A binder for this site on a bacterial polymerase beta nucleotidyltransferase domain-containing protein had to cover a chemically mixed surface. Acidic and basic side chains surrounded a few nonpolar ones along a helix, next to a loop bearing proline and phenylalanine. The binder was a nanobody, numbered here sequentially along its chain. All structures and outcomes were computed, and no affinity was measured.

Target sequence: MTLLQRLDRERVERREALRLEVRQQLRDVLRRLNPASEVVIFGSVAEPFHFTETSDIDLALAAEPAGLSIYQLTGLLAEEMGRPVDVILLSECRFRDRILEEGELWTLPR

Starting nanobody: QVQLQESGGGLVEAGGSLRLSCLGSGLISSFVYMGWFRQAPGKEREFVASIIRSGRKTNYADSVKGRFTISRDNAKNTVYLQMSSLKPEDTAVYYCAGVRESKRFVWGQGTQVTVSS

Computed backbone of the complex, before any changes:
């Protein structure tokens, strides 16, 4: 196995490990903030092998979050996660059906 | 400690088809998800396709969407990559990989696919 082949394997592994770590952090933060009983994660964070060091986090809510504005939630998430976070309302998104079909549903405990 | 072994590679004319197989030495159901990667000489290893344990969710690189299909057969302990409409730029060594709940990767040894014009 050449040096380049080894470095390429390690990059694939490192990026996927980052995705898994970001997902764990995101779940922990969402459990604390408890903005909704369910969230849908989508985009590269939800797709094996697609997340990189520069990836944003994408998530969707069915309705306005509890106790916070969507803008406050987005800001708190970006601060906690140390990377951009996009939060959308499914009721206001023209890609709603695609997100529901391709995204990953997370249920948050009360 | 599952090991992965690819097979089914070879020489094929452009427009042709091949099916790659990835056989596990132990249960591939121990992987949370599995995928195929490819690497051409002098290029970075490229994601091709992935499949989760249940088989119900798959993902593809844009370059292969509509031409390649990943599937799994847990009874045969095998993941497949059905490749059709092959192009010279699909020429590469194809690698199978699995990721465990511990986040550890297991890689296969690779199988060569060569697409002639």
């Amino acid at each position: 196995m050449t040096l380049l082949q080894r470095l390429d394997r390690e990059r694939v592994e490192r990026r996927e490990a980052l995705r898994l770590e970001v997902r764990q952090q995101l779940r922990d933060v969402l459990r604390r903030l408890n903005p909704a009983s369910e969230v849908v994660i989508f985009g590269s964070v939800a797709e094996p092998f697609h997340f990189t060091e520069t990836s944003d986090i994408d998530l969707a809510l069915a309705a306005e979050p509890a106790g916070l504005s969507i803008y406050q939630l987005t800001g708190l998430l970006a601060e906690e996660m140390g990377r951009p976070v996009d939060v959308i309302l499914l009721s206001e998104c023209r890609f709603r059906d695609r997100i529901l079909e391709e995204g990953e549903l997370w249920t948050l405990p009360r | 400690q599952v090991q992965l072994q690819e097979s089914g590679g070879g020489l094929v004319e452009a427009g042709g088809s091949l099916r790659l197989s990835c056989l596990g030495s132990g249960l591939i159901s121990s992987f949370v998800y599995m995928g195929w990667f490819r690497q051409a000489p002098g290029k970075e290893r490229e994601f091709v396709a992935s499949i989760i344990r249940s088989g119900r969710k798959t993902n593809y690189a844009d370059s292969v969407k509509g031409r390649f299909t990943i599937s799994r057969d847990n009874a045969k302990n095998t993941v497949y990559l059905q490749m059709s409409s092959l192009k010279p730029e699909d020429t590469a060594v194809y690698y199978c990989a699995g990721v465990r709940e511990s986040k550890r990767f297991v890689w296969g040894q690779g199988t060569q696919v060569t697409v002639s014009s």

The starting design, the first lead, met the target's helix mainly with CDR3 and framework residues, and gathered several side chains around the target's loop residue Phe49.

## Mutant 1: Y33A

Tyr33 in the binder's CDR1 hydrogen-bonded to target Glu16 and lay against Pro48 and Phe49. With Y33A engineered in, the target was predicted to find the nanobody a tighter partner. Ala33 kept both loop contacts, while binder Val99 reached target Glu16 and binder Lys103 reached Ala17 and Glu21. Removing the ring may have let CDR3 settle against the helix. This mutant became the current lead.

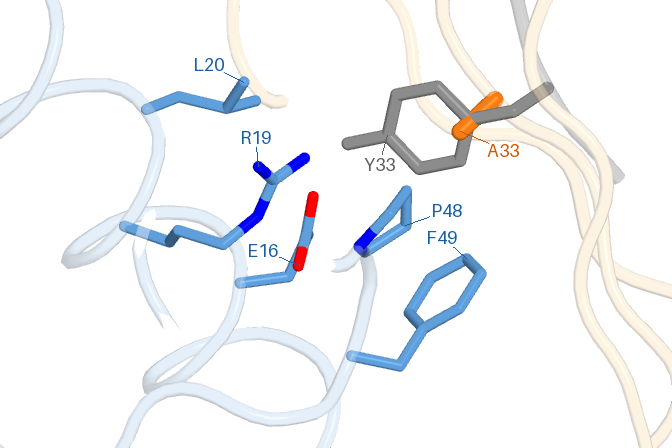
Y33A near target Glu16, Pro48 and Phe49, with the old side chain gray, the new one orange and target residues blue. In every panel, a dashed line is a polar contact in that particular model; some don't hold up in repeat predictions, and the text doesn't count them.

## Mutant 2: S50E/N59D/R100M

In CDR2, Ser50 rested on target Phe49, and Asn59 hydrogen-bonded to target Glu47 and touched His50. Arg100 in CDR3 only grazed target Leu20. Modelling placed S50E/N59D/R100M far below the current lead, with no reliable binding orientation. Carboxylates beside an aromatic ring and an acidic residue were plausible liabilities, but the three mutations could not be separated.

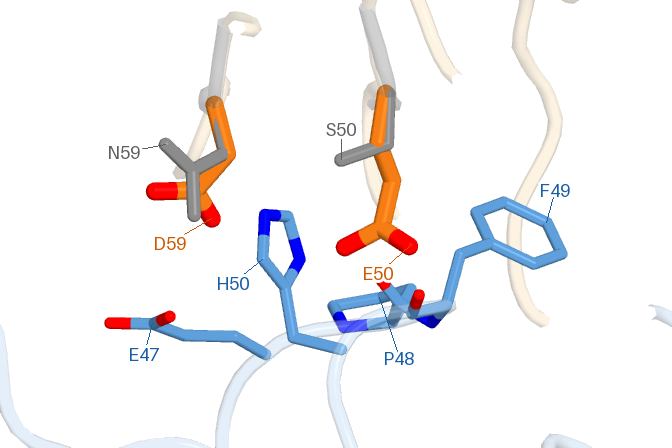
S50E and N59D, laid onto the earlier design's pose, near target Glu47, Pro48, Phe49 and His50.

## Mutant 3: S50R

S50R changed only the binder serine that sat against target Phe49. This mutant was expected to bind far less tightly than the current lead, and again no dependable complex emerged. Since long side chains of either charge had now fared badly, the position probably lacked room for them.

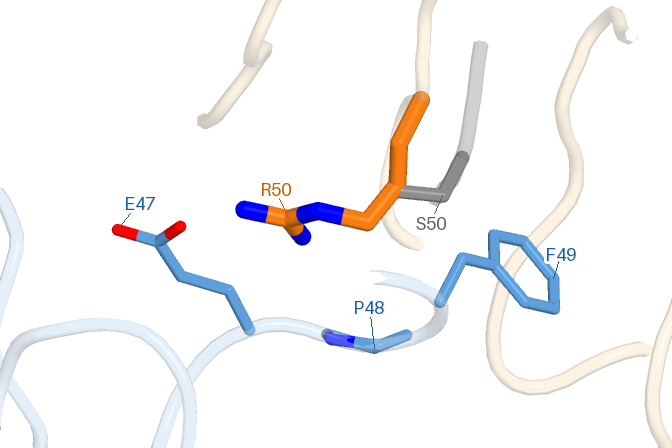
S50R beside target Glu47, Pro48 and Phe49.

## Mutant 4: N59S/S102T/R104D

Binder Asn59 contacted target Glu47 and His50, whereas Ser102 and Arg104 in CDR3 had no persistent partners. When N59S/S102T/R104D was put into the binder, predicted affinity rose. Ser59 merely brushed the two loop residues, and Thr102 and Asp104 made no steady contact, so the contacts did not explain the gain. All three mutations were carried forward.

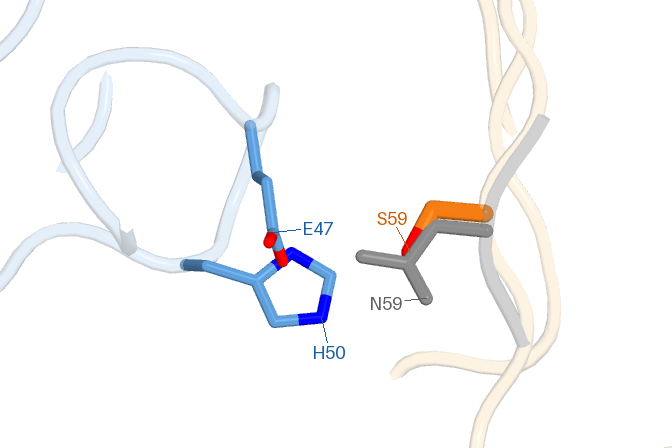
N59S beside target Glu47 and His50.

## Mutant 5: V99L/K103F/F105I

Three CDR3 positions were examined next. Val99 touched target Glu16 and Phe49, Lys103 lay along Ala17 and Leu20 and formed a salt bridge with Glu21, and Phe105 covered Val12, Glu13, Glu16 and Phe49. Computed binding was enhanced by V99L/K103F/F105I.

Leu99 added target Pro48, and Ile105 kept its predecessor's partners. Phe103 gave up the salt bridge to lie across target Glu16, Arg19, Leu20 and Arg23, while binder Lys57 gained a salt bridge to Glu47. Charged side chains have nonpolar stems on which a ring can rest, so better packing was a likely reason, though no single mutation could be credited. This mutant became the current lead.

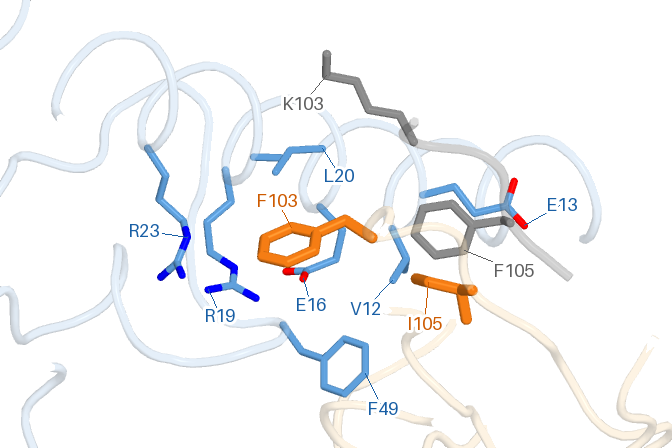
F105I and K103F against target Val12, Glu13, Glu16, Arg19, Leu20, Arg23 and Phe49.

## Mutant 6: S50H/S59F/F103L

In the current lead, Ser50 touched target Phe49, Ser59 now hydrogen-bonded to target His50, and Phe103 covered the helix around Leu20. For S50H/S59F/F103L, the model indicated severely impaired binding and no trustworthy docking arrangement. Crowding at binder position 50 would fit the earlier results, although the other mutations may have contributed.

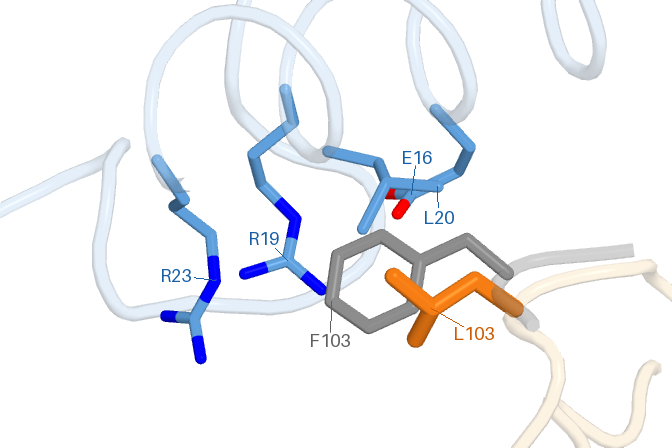
F103L near target Glu16, Arg19, Leu20 and Arg23.

## Mutant 7: L99E

Binder Leu99 bridged helix and loop, touching target Glu16, Pro48 and Phe49. With L99E introduced, the target was predicted to find the nanobody a much looser partner. Glu99 formed a salt bridge with target Arg19, but lost Pro48 and sat close to the like charge of Glu16. Repulsion and the cost of partly burying a carboxylate probably outweighed the new ion pair.

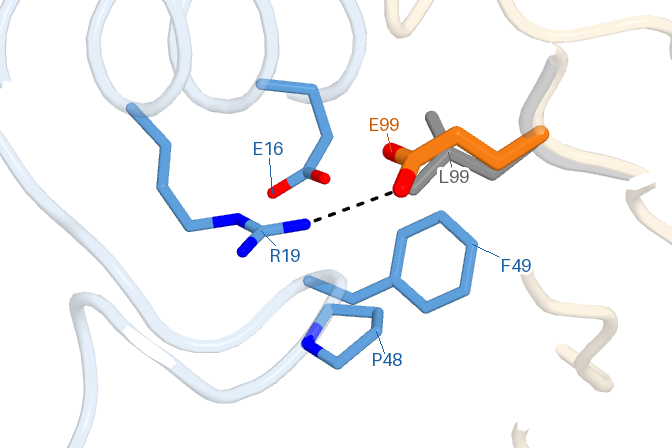
L99E among target Glu16, Arg19, Pro48 and Phe49.

## Mutant 8: F103G

F103G removed the binder ring that spanned target Glu16, Arg19, Leu20 and Arg23. The calculation ranked it below the current lead. Gly103 scarcely reached Glu16 and Leu20, and binder Lys57 lost its salt bridge. This single mutation suggested that the ring supplied useful packing, though glycine may also have loosened CDR3.

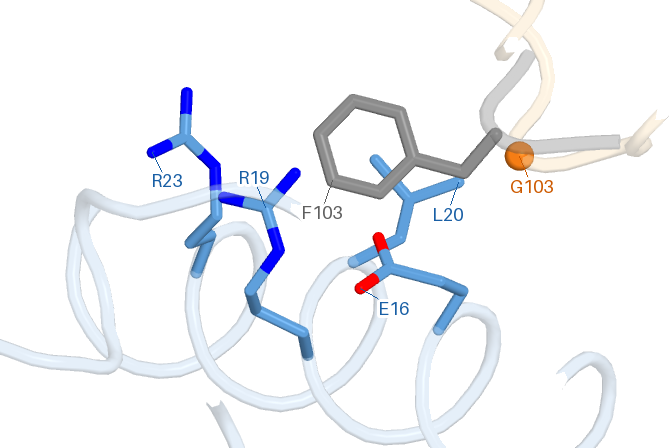
F103G opposite target Glu16, Arg19, Leu20 and Arg23.

## Mutant 9: M34G/T102V/F103W

Met34 in CDR1 and Thr102 in CDR3 only skimmed target Phe49 and Leu20, respectively, while Phe103 lay across the helix. M34G/T102V/F103W was expected to bind much less tightly than the current lead. Gly34 and Val102 remained marginal, and Trp103 touched only target Ala17 and Leu20. The larger ring may have fitted poorly, or losing Met34, at a position that normally supports the nanobody core, may have disturbed the fold.

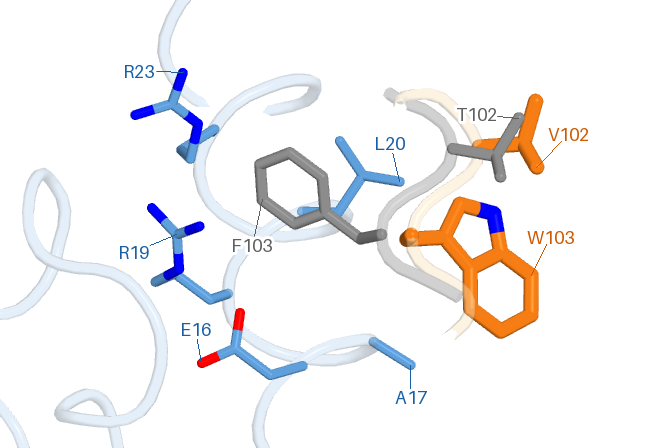
F103W and T102V near target Glu16, Ala17, Arg19, Leu20 and Arg23.

## Mutant 10: I52L/F103A/I105V

Ile52 in CDR2 touched target Pro48, Phe103 covered the Leu20 patch, and Ile105 met Val12, Glu13, Glu16 and Phe49. When I52L/F103A/I105V was introduced, predicted affinity fell. Leu52 kept target Pro48, but Ala103 reached neither arginine and Val105 retained only Glu13. Together, the shorter CDR3 side chains probably left too much of the target uncovered.

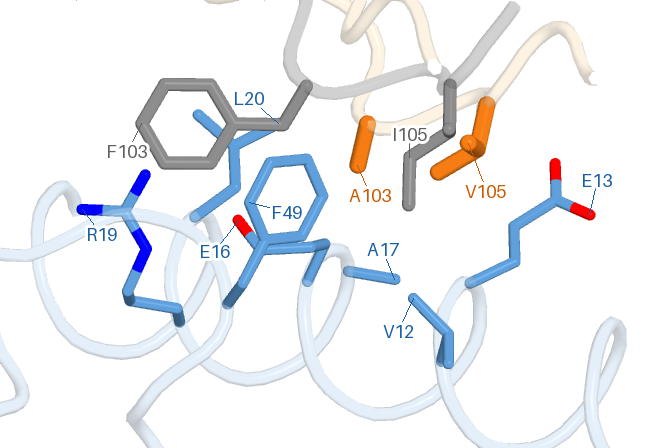
F103A and I105V facing target Val12, Glu13, Glu16, Arg19, Leu20 and Phe49.

## Mutant 11: S59F/A97V/L99F

Here three binder residues were enlarged: Ser59, bonded to target His50; framework Ala97, just within reach of Phe49; and Leu99, against Glu16, Pro48 and Phe49. Computed binding was greatly diminished by S59F/A97V/L99F. Phe59 traded its hydrogen bond for contact with target Glu47 and Pro48, Val97 met Phe49, and Phe99 exchanged Pro48 for Leu20. Binder Ser50 lost touch with Phe49, suggesting that the combined bulk shifted the fit around the loop.

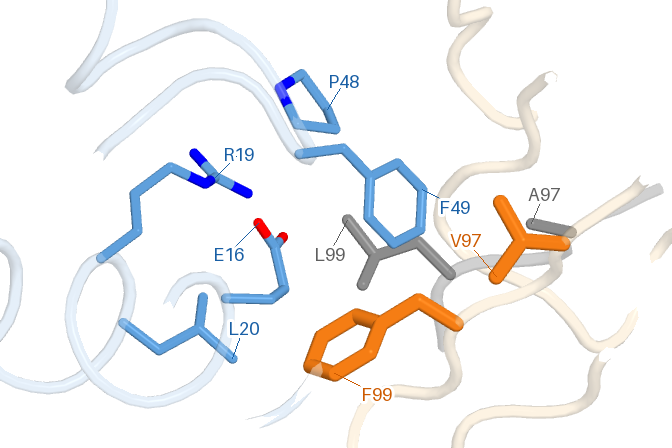
L99F and A97V near target Glu16, Leu20, Pro48 and Phe49.

## Mutant 12: I52S/S59N/F103G

These mutations replaced the binder residues touching target Pro48, His50 and the Leu20 patch, respectively. The model indicated strongly impaired binding for I52S/S59N/F103G. Ser52 had no steady partner, Asn59 touched target His50 without the hydrogen bond, and Gly103 made little contact. The drop exceeded that for F103G alone, implying a further cost from one or both CDR2 mutations.

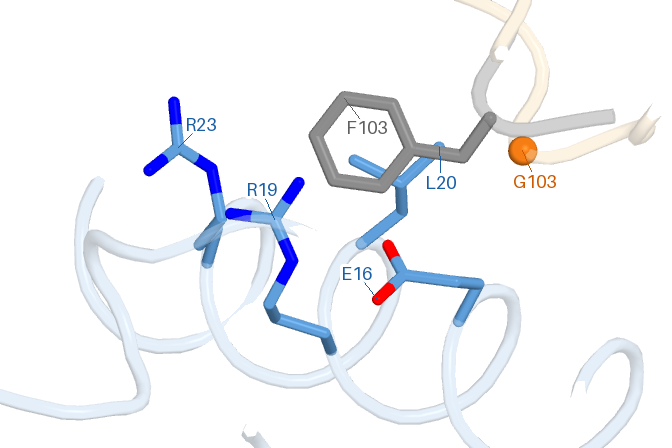
F103G beside target Glu16, Arg19, Leu20 and Arg23.

## Mutant 13: I52L

Binder Ile52, which rested on target Pro48, was exchanged for its isomer. With I52L alone, the target was predicted to find the nanobody an essentially unchanged partner. Leu52 still met Pro48, so either branched hydrocarbon seemed adequate. Binder Lys57 lost its salt bridge to target Glu47, which suggested that this ion pair mattered little. The current lead was retained.

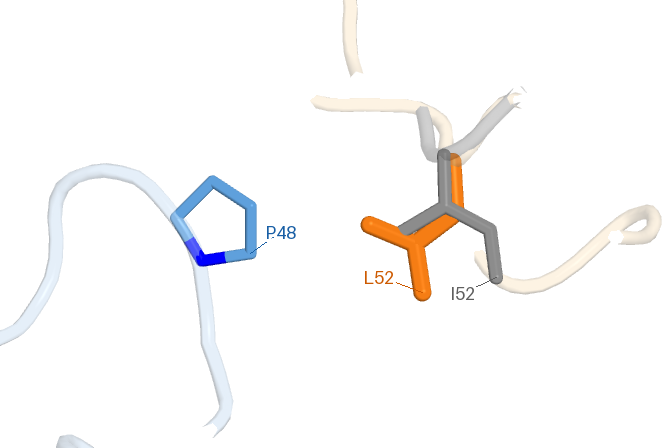
I52L against target Pro48.

## Mutant 14: I52T/L99V/F103Y

Binder Ile52 and Leu99 both touched target Pro48, while Phe103 lay on the helix. Modelling put I52T/L99V/F103Y far below the current lead. Tyr103 kept most of the ring's contacts and hydrogen-bonded to target Arg23, but neither Thr52 nor Val99 held Pro48. Uncovering the proline was a plausible cause, although the tyrosine's own effect was not isolated.

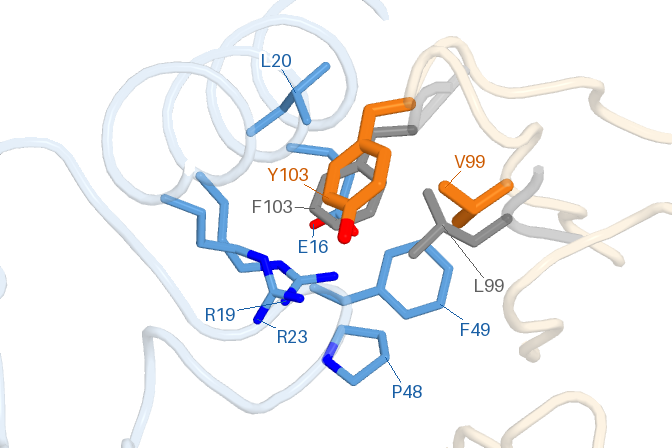
F103Y and L99V near target Glu16, Arg19, Leu20, Arg23, Pro48 and Phe49.

## Mutant 15: I52L/L99V/I105M

Along with the two binder residues on target Pro48, this mutant changed Ile105, which joined Val12, Glu13 and Glu16 to Phe49. I52L/L99V/I105M was expected to bind far less tightly than the current lead. Leu52 and Met105 preserved their contacts, but Val99 lost target Pro48 and binder Phe103 lost Glu16. Because I52L alone had been neutral, the shorter valine, the more flexible methionine or both were probably responsible.

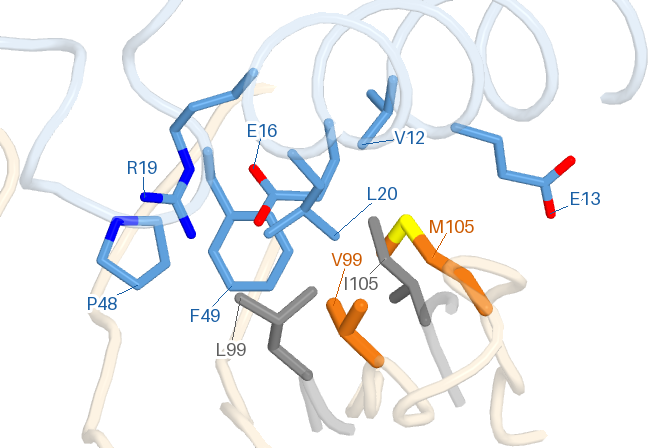
I105M and L99V near target Val12, Glu13, Glu16, Pro48 and Phe49.

## Mutant 16: F103D

F103D placed a carboxylate where the binder's ring had covered target Glu16, Arg19, Leu20 and Arg23. Predicted affinity fell sharply. Asp103 touched only Leu20 and paired with neither arginine. It fared worse than glycine, probably because it both surrendered packing and put a charge against a nonpolar side chain.

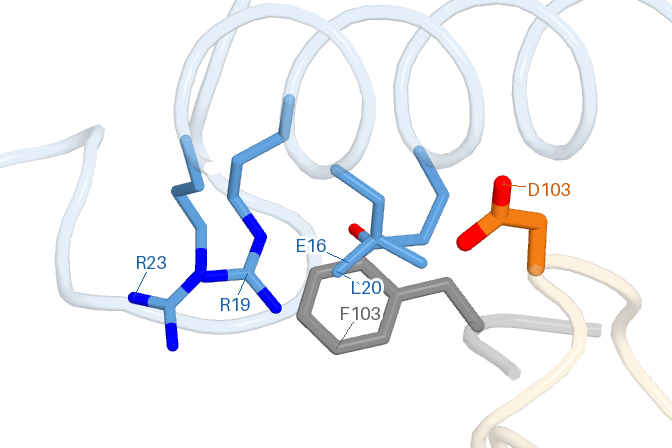
F103D facing target Glu16, Arg19, Leu20 and Arg23.

## What the site favored

The best design was mutant 5, carrying Y33A/N59S/V99L/S102T/K103F/R104D/F105I. Its modelled interface was confident, and it was predicted to bind far better than the starting nanobody.

Final sequence: QVQLQESGGGLVEAGGSLRLSCLGSGLISSFVAMGWFRQAPGKEREFVASIIRSGRKTSYADSVKGRFTISRDNAKNTVYLQMSSLKPEDTAVYYCAGLRETFDIVWGQGTQVTVSS

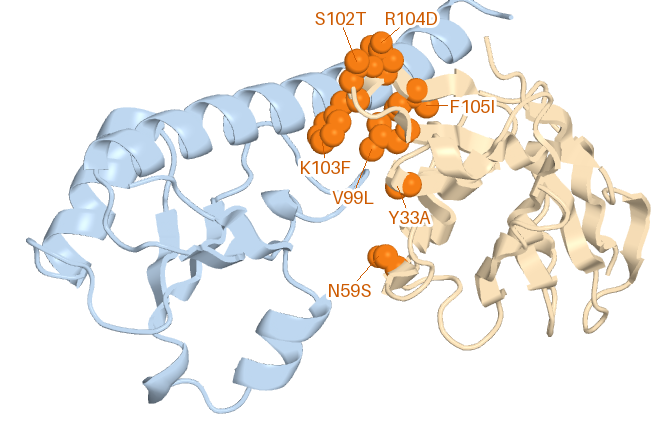
The whole final complex, with the target pale blue, the binder pale orange and side chains that differ from the start as orange spheres.

The predictions favored closely fitted nonpolar side chains in CDR3: leucine at 99 between target Glu16, Pro48 and Phe49, phenylalanine at 103 across Leu20 and its charged neighbors, and isoleucine at 105 between Val12 and Phe49. Facing the target's loop, they favored alanine over tyrosine at binder position 33, a small serine at 50, and isoleucine or leucine at 52. Serine at 59 suited target His50, though it was never tested alone. Framework Phe37 and Phe47 helped enclose target Phe49, while Gln39, Glu44, Arg45 and Trp107 held the start of the helix; none of these was varied.

The predictions disfavored bulk at binder position 50, acidic residues at 99 or 103, removal of the ring at 103, and combinations that weakened coverage of target Pro48. Despite the site's many charges, a new salt bridge or hydrogen bond did not rescue mutants that gave up nonpolar packing.